# Fitting a nanobody to a helical site on a DUF4145 protein

An arginine near the target's N-terminus stands out in this site, offering a positive charge beside a stretch of hydrophobic helix surface. The target is a DUF4145 domain-containing protein from Pseudonocardia, possibly just one domain of it, and the binder is a 113-residue nanobody.

Target sequence: MTYSKRIETMRVIAGGHPSLSQSNKIQAIYGEFNSIKSCFRRKGAAGWLLSVLYTTRALDTCLSEIISSKHWTPKGAALGGYLKELEARAVLTAVERQLYQATVVKKRNRYMHEAGATPSNVEADRILTDMHACFVIVTSRV

Starting nanobody: EVQLVESGGGVVQPGGSLRLSCVASRIIVEDHLMAWYRQTPGNQRDWLATISESGITTYADSVKGRFTVSRDNAKNTVYLQMNSLRPEDTALYYCRDLYYKYWGQGTLVTVSS

This is the structural model for those sequences.
């Protein structure tokens, strides 16, 4: 599946999910999706790095809005804490939480803290793939 | 227009086994997040199992250890192997493409003594 098709499917899901479509942040979420697509279209080291940042920020915002709409208290203020809360609510299994902690959260943290580290196009695409799967799994269960 | 066609349902005694199939058209199941659900009359569809693009499988607690999701990419087919069946497993079983939210028509499993 291409990055463009992944973004299209996530936009459709966000527009049809009450926790996201009725959020006052829905336009910001669409903006994040557009930024991911633009980064992949640009290509190159700067594009791949920015795609990771936008990918993880988009997921963070979506999960935060879902958790808020359910009136749940997150286990922490960042994406890792949101994944833990979703596991505690049985929205994610322990396997899924551990997977997305490793493939999305830890990968973002590496590129936020390691000077000179730049993802390849393959790695950026894999991070988007894992983010897309996480988003779809969560929205299919709440 | 994607079509998902479930088959393999039937009547089986408690403790028995069945293998359900879901044949897809116009998508490649290997490239999609595929899931199995079941529904009893008057209730919502319950998630049972998921198979990811990378082949990672996850299960609801109610079926873990008894049910196995798998796929055959050459046949564009997803399977649900159901073992140690119980009367409470009686339901209409659906496969689903989670990326495009397509559903099949379902296949009926009846577990009765």

Residues are numbered sequentially along each chain, without an antibody numbering scheme. All structures here are computed, as is every verdict on whether binding rises, falls or holds. Each mutant is built on the current lead and compared with it, beginning with the starting nanobody.

## 1. L98F

When introduced into the nanobody, L98F is predicted to impair binding severely. Leu98, in CDR3, only grazes the target's Ile13, Val136 and Ser140, and with phenylalanine there the complex has no reliable model. Light contact need not mean spare room, and a rigid ring may not fit.

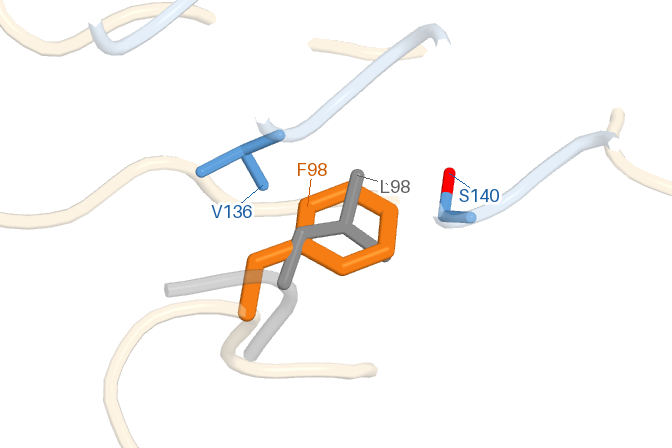
L98F beside target Val136 and Ser140, with the old side chain gray, the new one orange and target residues blue. Here and below, any dashes link polar atoms that lie close in one sampled model; the text follows the consensus of the predictions, so the two can differ.

## 2. S54M/T58L/Y100F

The way I see it, S54M/T58L/Y100F is a large predicted loss. In the binder's CDR2, Ser54 has no steady contact, while Thr58 lies against target Val95 and Glu96 and hydrogen-bonds to the glutamate. The binder's Tyr100, in CDR3, rests on target Thr9. The mutant finds no convincing placement. Leucine cannot keep the Thr58 hydrogen bond, but the substitutions cannot be separated here.

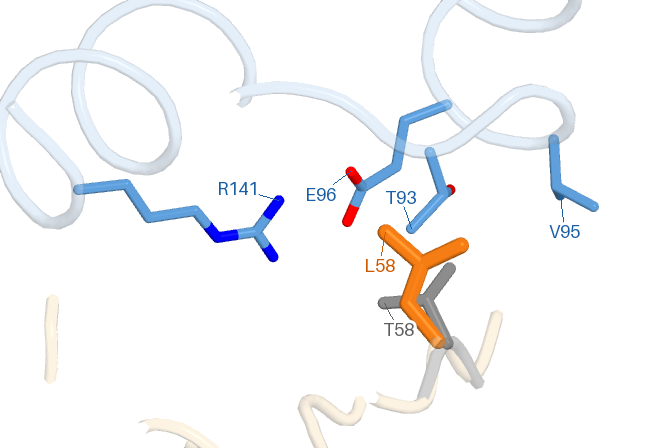
T58L laid onto the earlier design's pose, with target Thr93, Val95, Glu96 and Arg141.

## 3. Y59N

Consider Y59N: predicted affinity falls far below that of the current lead. Tyr59, in CDR2, merely brushes target Thr93, yet the asparagine mutant cannot be placed with confidence. The contacts do not explain this. Perhaps the ring supports the nanobody's own structure.

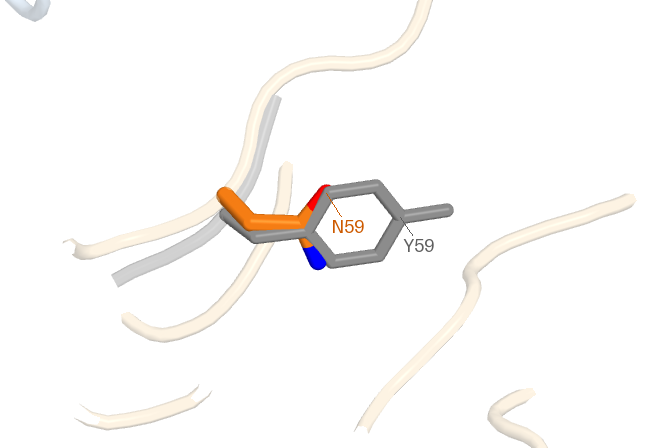
Y59N, with no target residue close enough to be drawn.

## 4. H32Y/L33V/Y100E

Introduced together, H32Y/L33V/Y100E greatly weaken predicted binding. In CDR1, His32 touches target Met1 and Leu33 covers target Ala133, Val136 and Ile137. No dependable arrangement emerges for the mutant. Valine shortens the reach toward that hydrophobic patch, glutamate puts a charge where a ring meets target Thr9, and tyrosine adds bulk near Met1. Any of these could contribute.

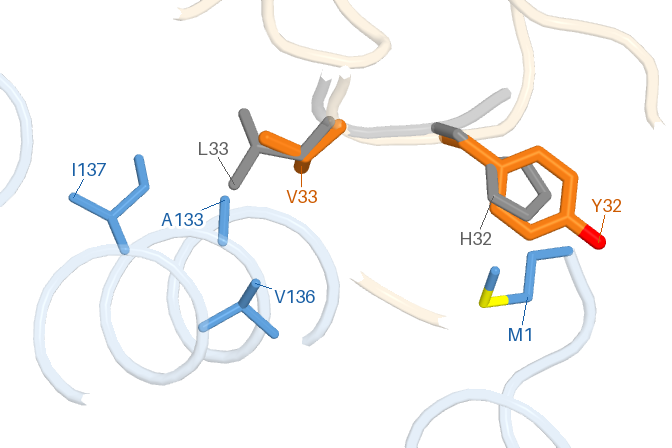
L33V and H32Y with target Met1, Ala133, Val136 and Ile137.

## 5. T58N

As I read the prediction, T58N is a heavy loss for binding. Binder Thr58 both nestles against the target and hydrogen-bonds to its Glu96, whereas the asparagine mutant has no settled pose. An amide can donate hydrogen bonds too, so polarity alone seems insufficient. Threonine's shape and shorter reach probably matter.

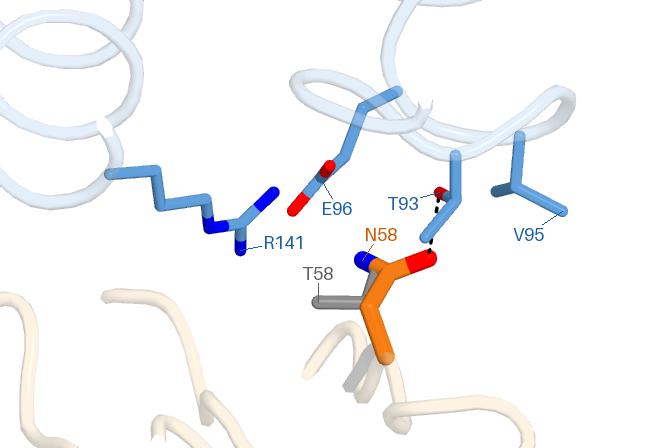
T58N with target Thr93, Val95, Glu96 and Arg141.

## 6. E53A

Take E53A, which sharply lowers computed affinity. Glu53, in CDR2, forms a salt bridge with Arg6, the arginine near the target's N-terminus. Alanine has neither the charge nor the length for that, and the predicted complex becomes unreliable. I infer that this pairing helps locate the starting nanobody.

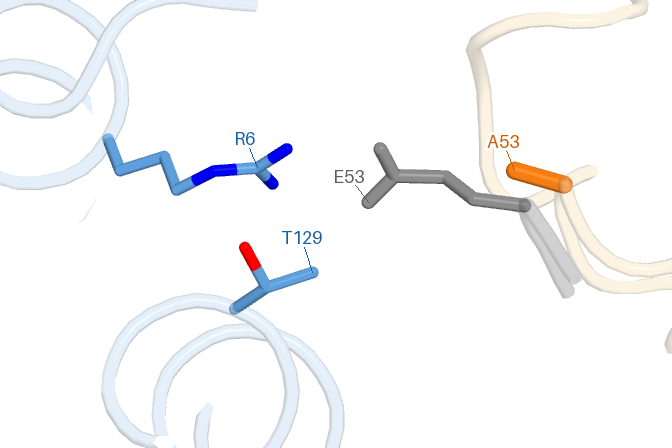
E53A with target Arg6 and Thr129.

## 7. T58V

Placed in the current lead, T58V is expected to impair binding badly. Valine closely matches threonine's shape but has a methyl in place of the hydroxyl, so it cannot hydrogen-bond to target Glu96. No credible pose remains. Together with T58N, this suggests that the position needs a hydroxyl on a compact side chain.

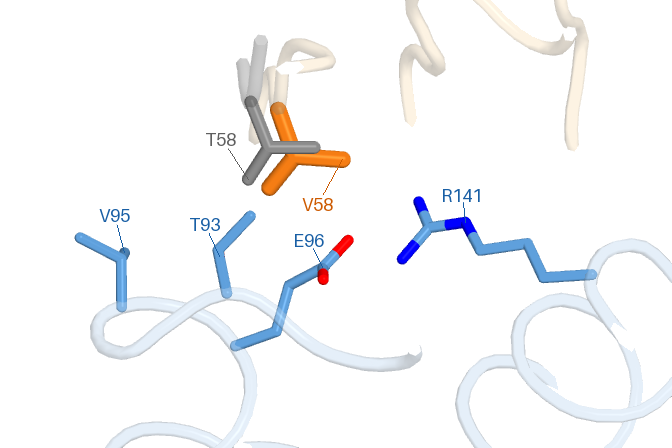
T58V with target Thr93, Val95, Glu96 and Arg141.

## 8. I56M/L98F/Y100F

To my eye, I56M/L98F/Y100F is a major loss in predicted binding. Binder Ile56, in CDR2, leans on target Leu99, and the two CDR3 residues face target Val136 and Thr9. The mutant's position on the target is uncertain. L98F does comparable damage alone, so we learn little about its companions.

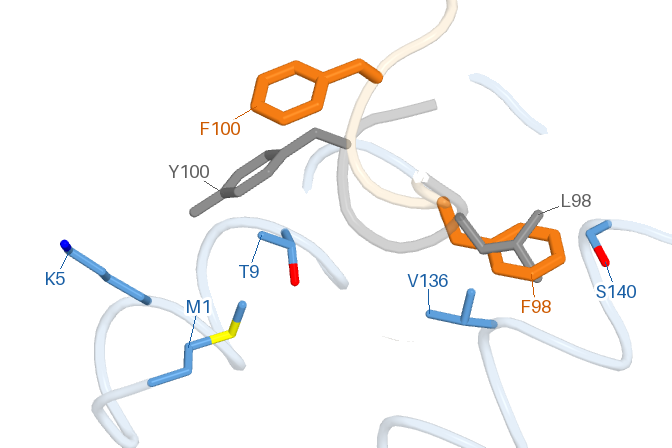
L98F and Y100F laid onto the earlier design's pose, with target Met1, Lys5, Thr9, Val136 and Ser140.

## 9. L98N

Consider L98N, for which modelled affinity drops steeply. Leucine's light contacts with target Ile13, Val136 and Ser140 give way to a complex with no trustworthy geometry. Asparagine is nearly leucine's size, so bulk cannot be the whole story. Its amide may be costly to strip of water beside these largely nonpolar neighbours.

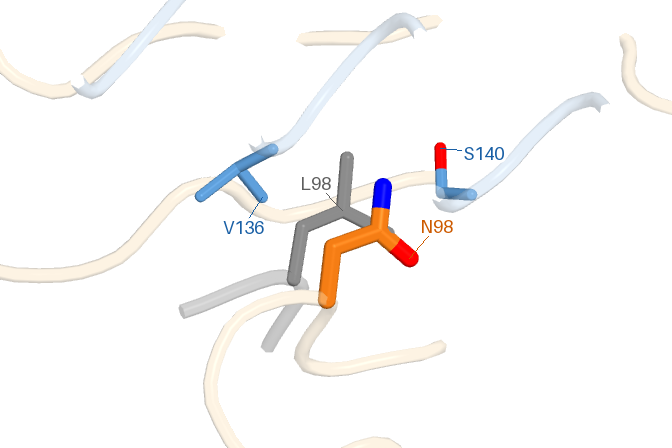
L98N with target Val136 and Ser140.

## 10. I28T/T58V/K101A

When introduced into the lead, I28T/T58V/K101A is predicted to harm binding greatly. Ile28, in CDR1, makes no consistent contact, Thr58 hydrogen-bonds to target Glu96, and Lys101, in CDR3, lies on target Ile13. The mutant yields no reliable complex. T58V alone could account for that, leaving the other substitutions unjudged.

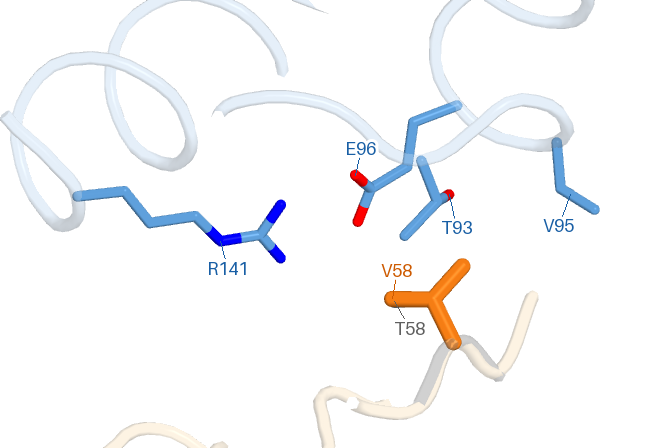
T58V laid onto the earlier design's pose, with target Thr93, Val95, Glu96 and Arg141.

## 11. K101M

The way I see it, K101M is a predicted gain for binding. Methionine lies against target Ile13 as lysine does, keeping a long, flexible chain but dropping the charge, which plausibly suits a hydrophobic partner better.

Other contacts appear as well. The binder's framework Tyr37 hydrogen-bonds to the backbone of target Ser140, its CDR2 Thr50 hydrogen-bonds to target Arg141, and its Leu98 now packs properly on target Val136. The nanobody seems to sit more snugly against the target's last helix. This mutant becomes the current lead.

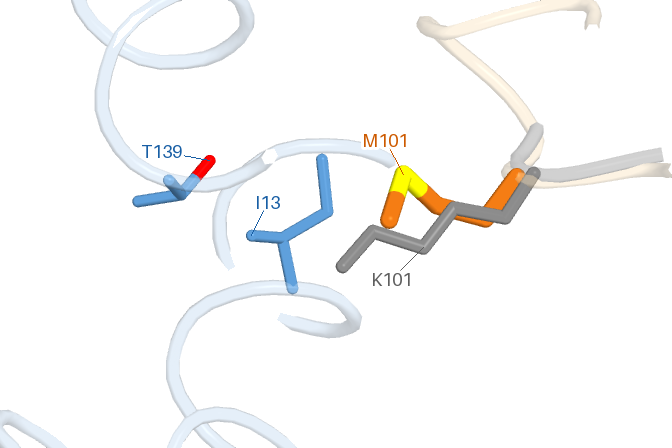
K101M with target Ile13 and Thr139.

## 12. E30R/L33I/S52Y

Now take E30R/L33I/S52Y: relative to the K101M lead, predicted affinity rises. Binder Ser52, in CDR2, has no steady contact, but tyrosine there reaches the target, packing against Glu96 and Ile137 and hydrogen-bonding to Glu96 and the target's own Tyr100. A ring tipped with a hydroxyl suits this mixed surface. Binder Ile33 keeps target Ala133 but gives up leucine's contacts with Val136 and Ile137. Position 30, in CDR1, stays unengaged as either glutamate or arginine.

Binder Tyr37 adds a hydrogen bond to target Ser140, while binder His32, Ile56 and Thr58 lose their packing on target Met1, Leu99 and Val95, respectively. Tyr52 is my likeliest explanation for the gain, though no mutant isolates it. All three substitutions carry forward into the current lead.

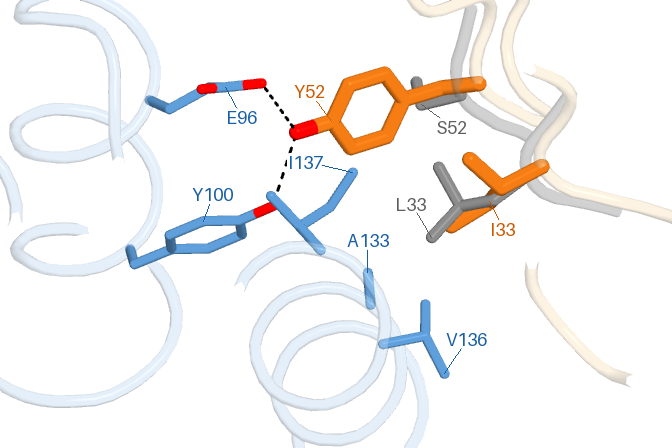
L33I and S52Y with target Glu96, Tyr100, Ala133, Val136 and Ile137.

## 13. Y59H/R96L/Y99M

Added to this lead, Y59H/R96L/Y99M strongly impairs predicted binding. The binder's Arg96, in CDR3, lies against target Ser140 and hydrogen-bonds to its backbone, whereas leucine loses the bond and hardly reaches the serine. At binder position 99, methionine keeps tyrosine's contacts with target Met1 and His132 but misses Val136. His59 skims target Thr93 much as Tyr59 does.

The loosening spreads: binder Tyr52 leaves target Ile137, binder Leu98 leaves target Ser140, and binder Tyr100 shifts from target Thr9 to Met1. I suspect a weaker hold on the last helix, but cannot assign it to one substitution. The lead stays unchanged.

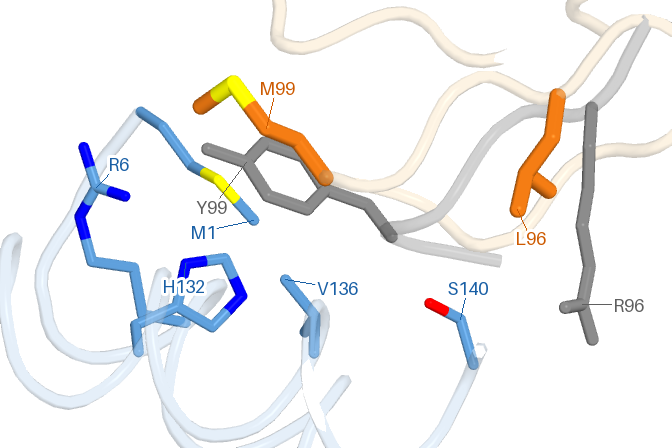
Y99M and R96L with target Met1, Arg6, His132, Val136 and Ser140.

## 14. L98A

In my reading, L98A is a predicted loss, though a less drastic one. In the current lead, Leu98 packs on target Val136 and Ser140, and alanine retains only Val136. Binder Met101 picks up target Gly16, apparently without making up the difference. A small nonpolar residue seems to preserve the pose while underfilling the space, and it is not kept.

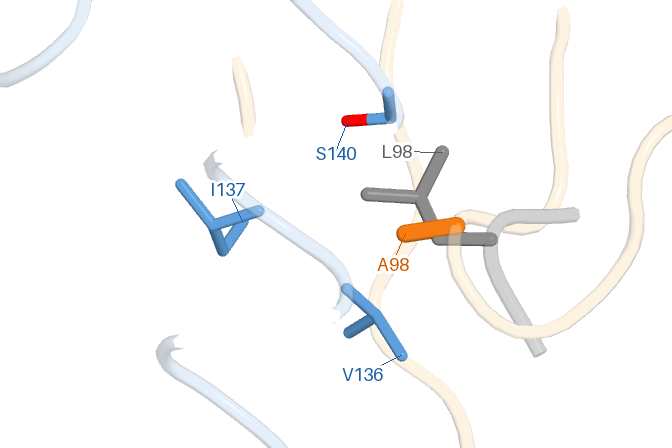
L98A with target Val136, Ile137 and Ser140.

## 15. L98R

Consider L98R, which leaves expected affinity far below the lead's. Where leucine fits against target Val136 and Ser140, arginine brings extra length and a charge, and no convincing complex forms. As with phenylalanine and asparagine, the likely cause is a mismatch with a confined, mostly nonpolar space.

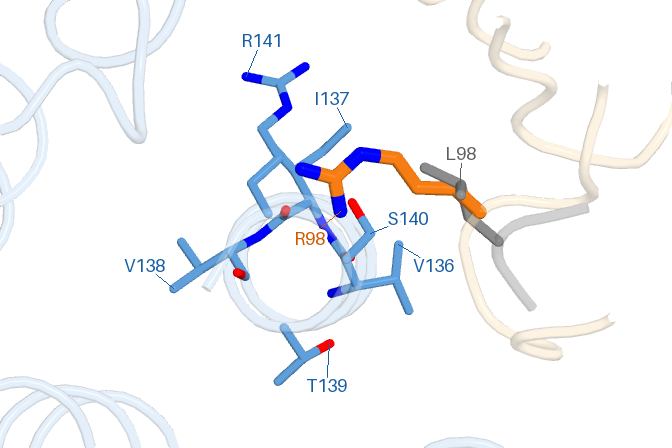
L98R laid onto the earlier design's pose, with target residues Val136 through Arg141.

## What this target wants from a binder

The best design is mutant 12, carrying E30R/L33I/S52Y/K101M. It is predicted to bind far better than the starting nanobody, with a confidently modelled interface.

Final nanobody: EVQLVESGGGVVQPGGSLRLSCVASRIIVRDHIMAWYRQTPGNQRDWLATIYESGITTYADSVKGRFTVSRDNAKNTVYLQMNSLRPEDTALYYCRDLYYMYWGQGTLVTVSS

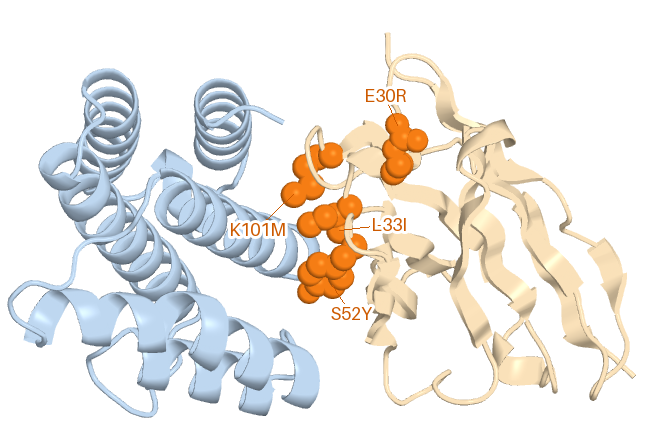
The final complex, with the target pale blue, the binder pale orange and side chains that differ from the start as orange spheres.

The predictions favor nonpolar packing on the target's last helix and N-terminal region. Binder position 98 does best with leucine, against target Val136 and Ser140. Position 101 prefers methionine to lysine, and in the final model it meets target Ile13, Thr139 and Ser140. Binder Ile33 covers target Ala133, Tyr99 spans target Met1, His132 and Val136, and Tyr100 rests on target Thr9.

They also favor well-placed hydrogen bonds around that packing. Target Glu96 is served by the binder's Thr58 and Tyr52, target Ser140 by its Tyr37 and Arg96, and target Arg141 by its Thr50, with framework Trp47 lying against target Thr93 and Arg141. The evidence for Tyr52, Arg96 and Tyr99 rests on contacts and combined substitutions, so it is less direct.

The predictions argue against an aromatic, polar, charged or very small residue at binder position 98, and against trading Thr58 for valine or asparagine. Glu53 and Tyr59 are also worth keeping, since replacing either in the starting design is very costly, although neither is among the final model's main contacts.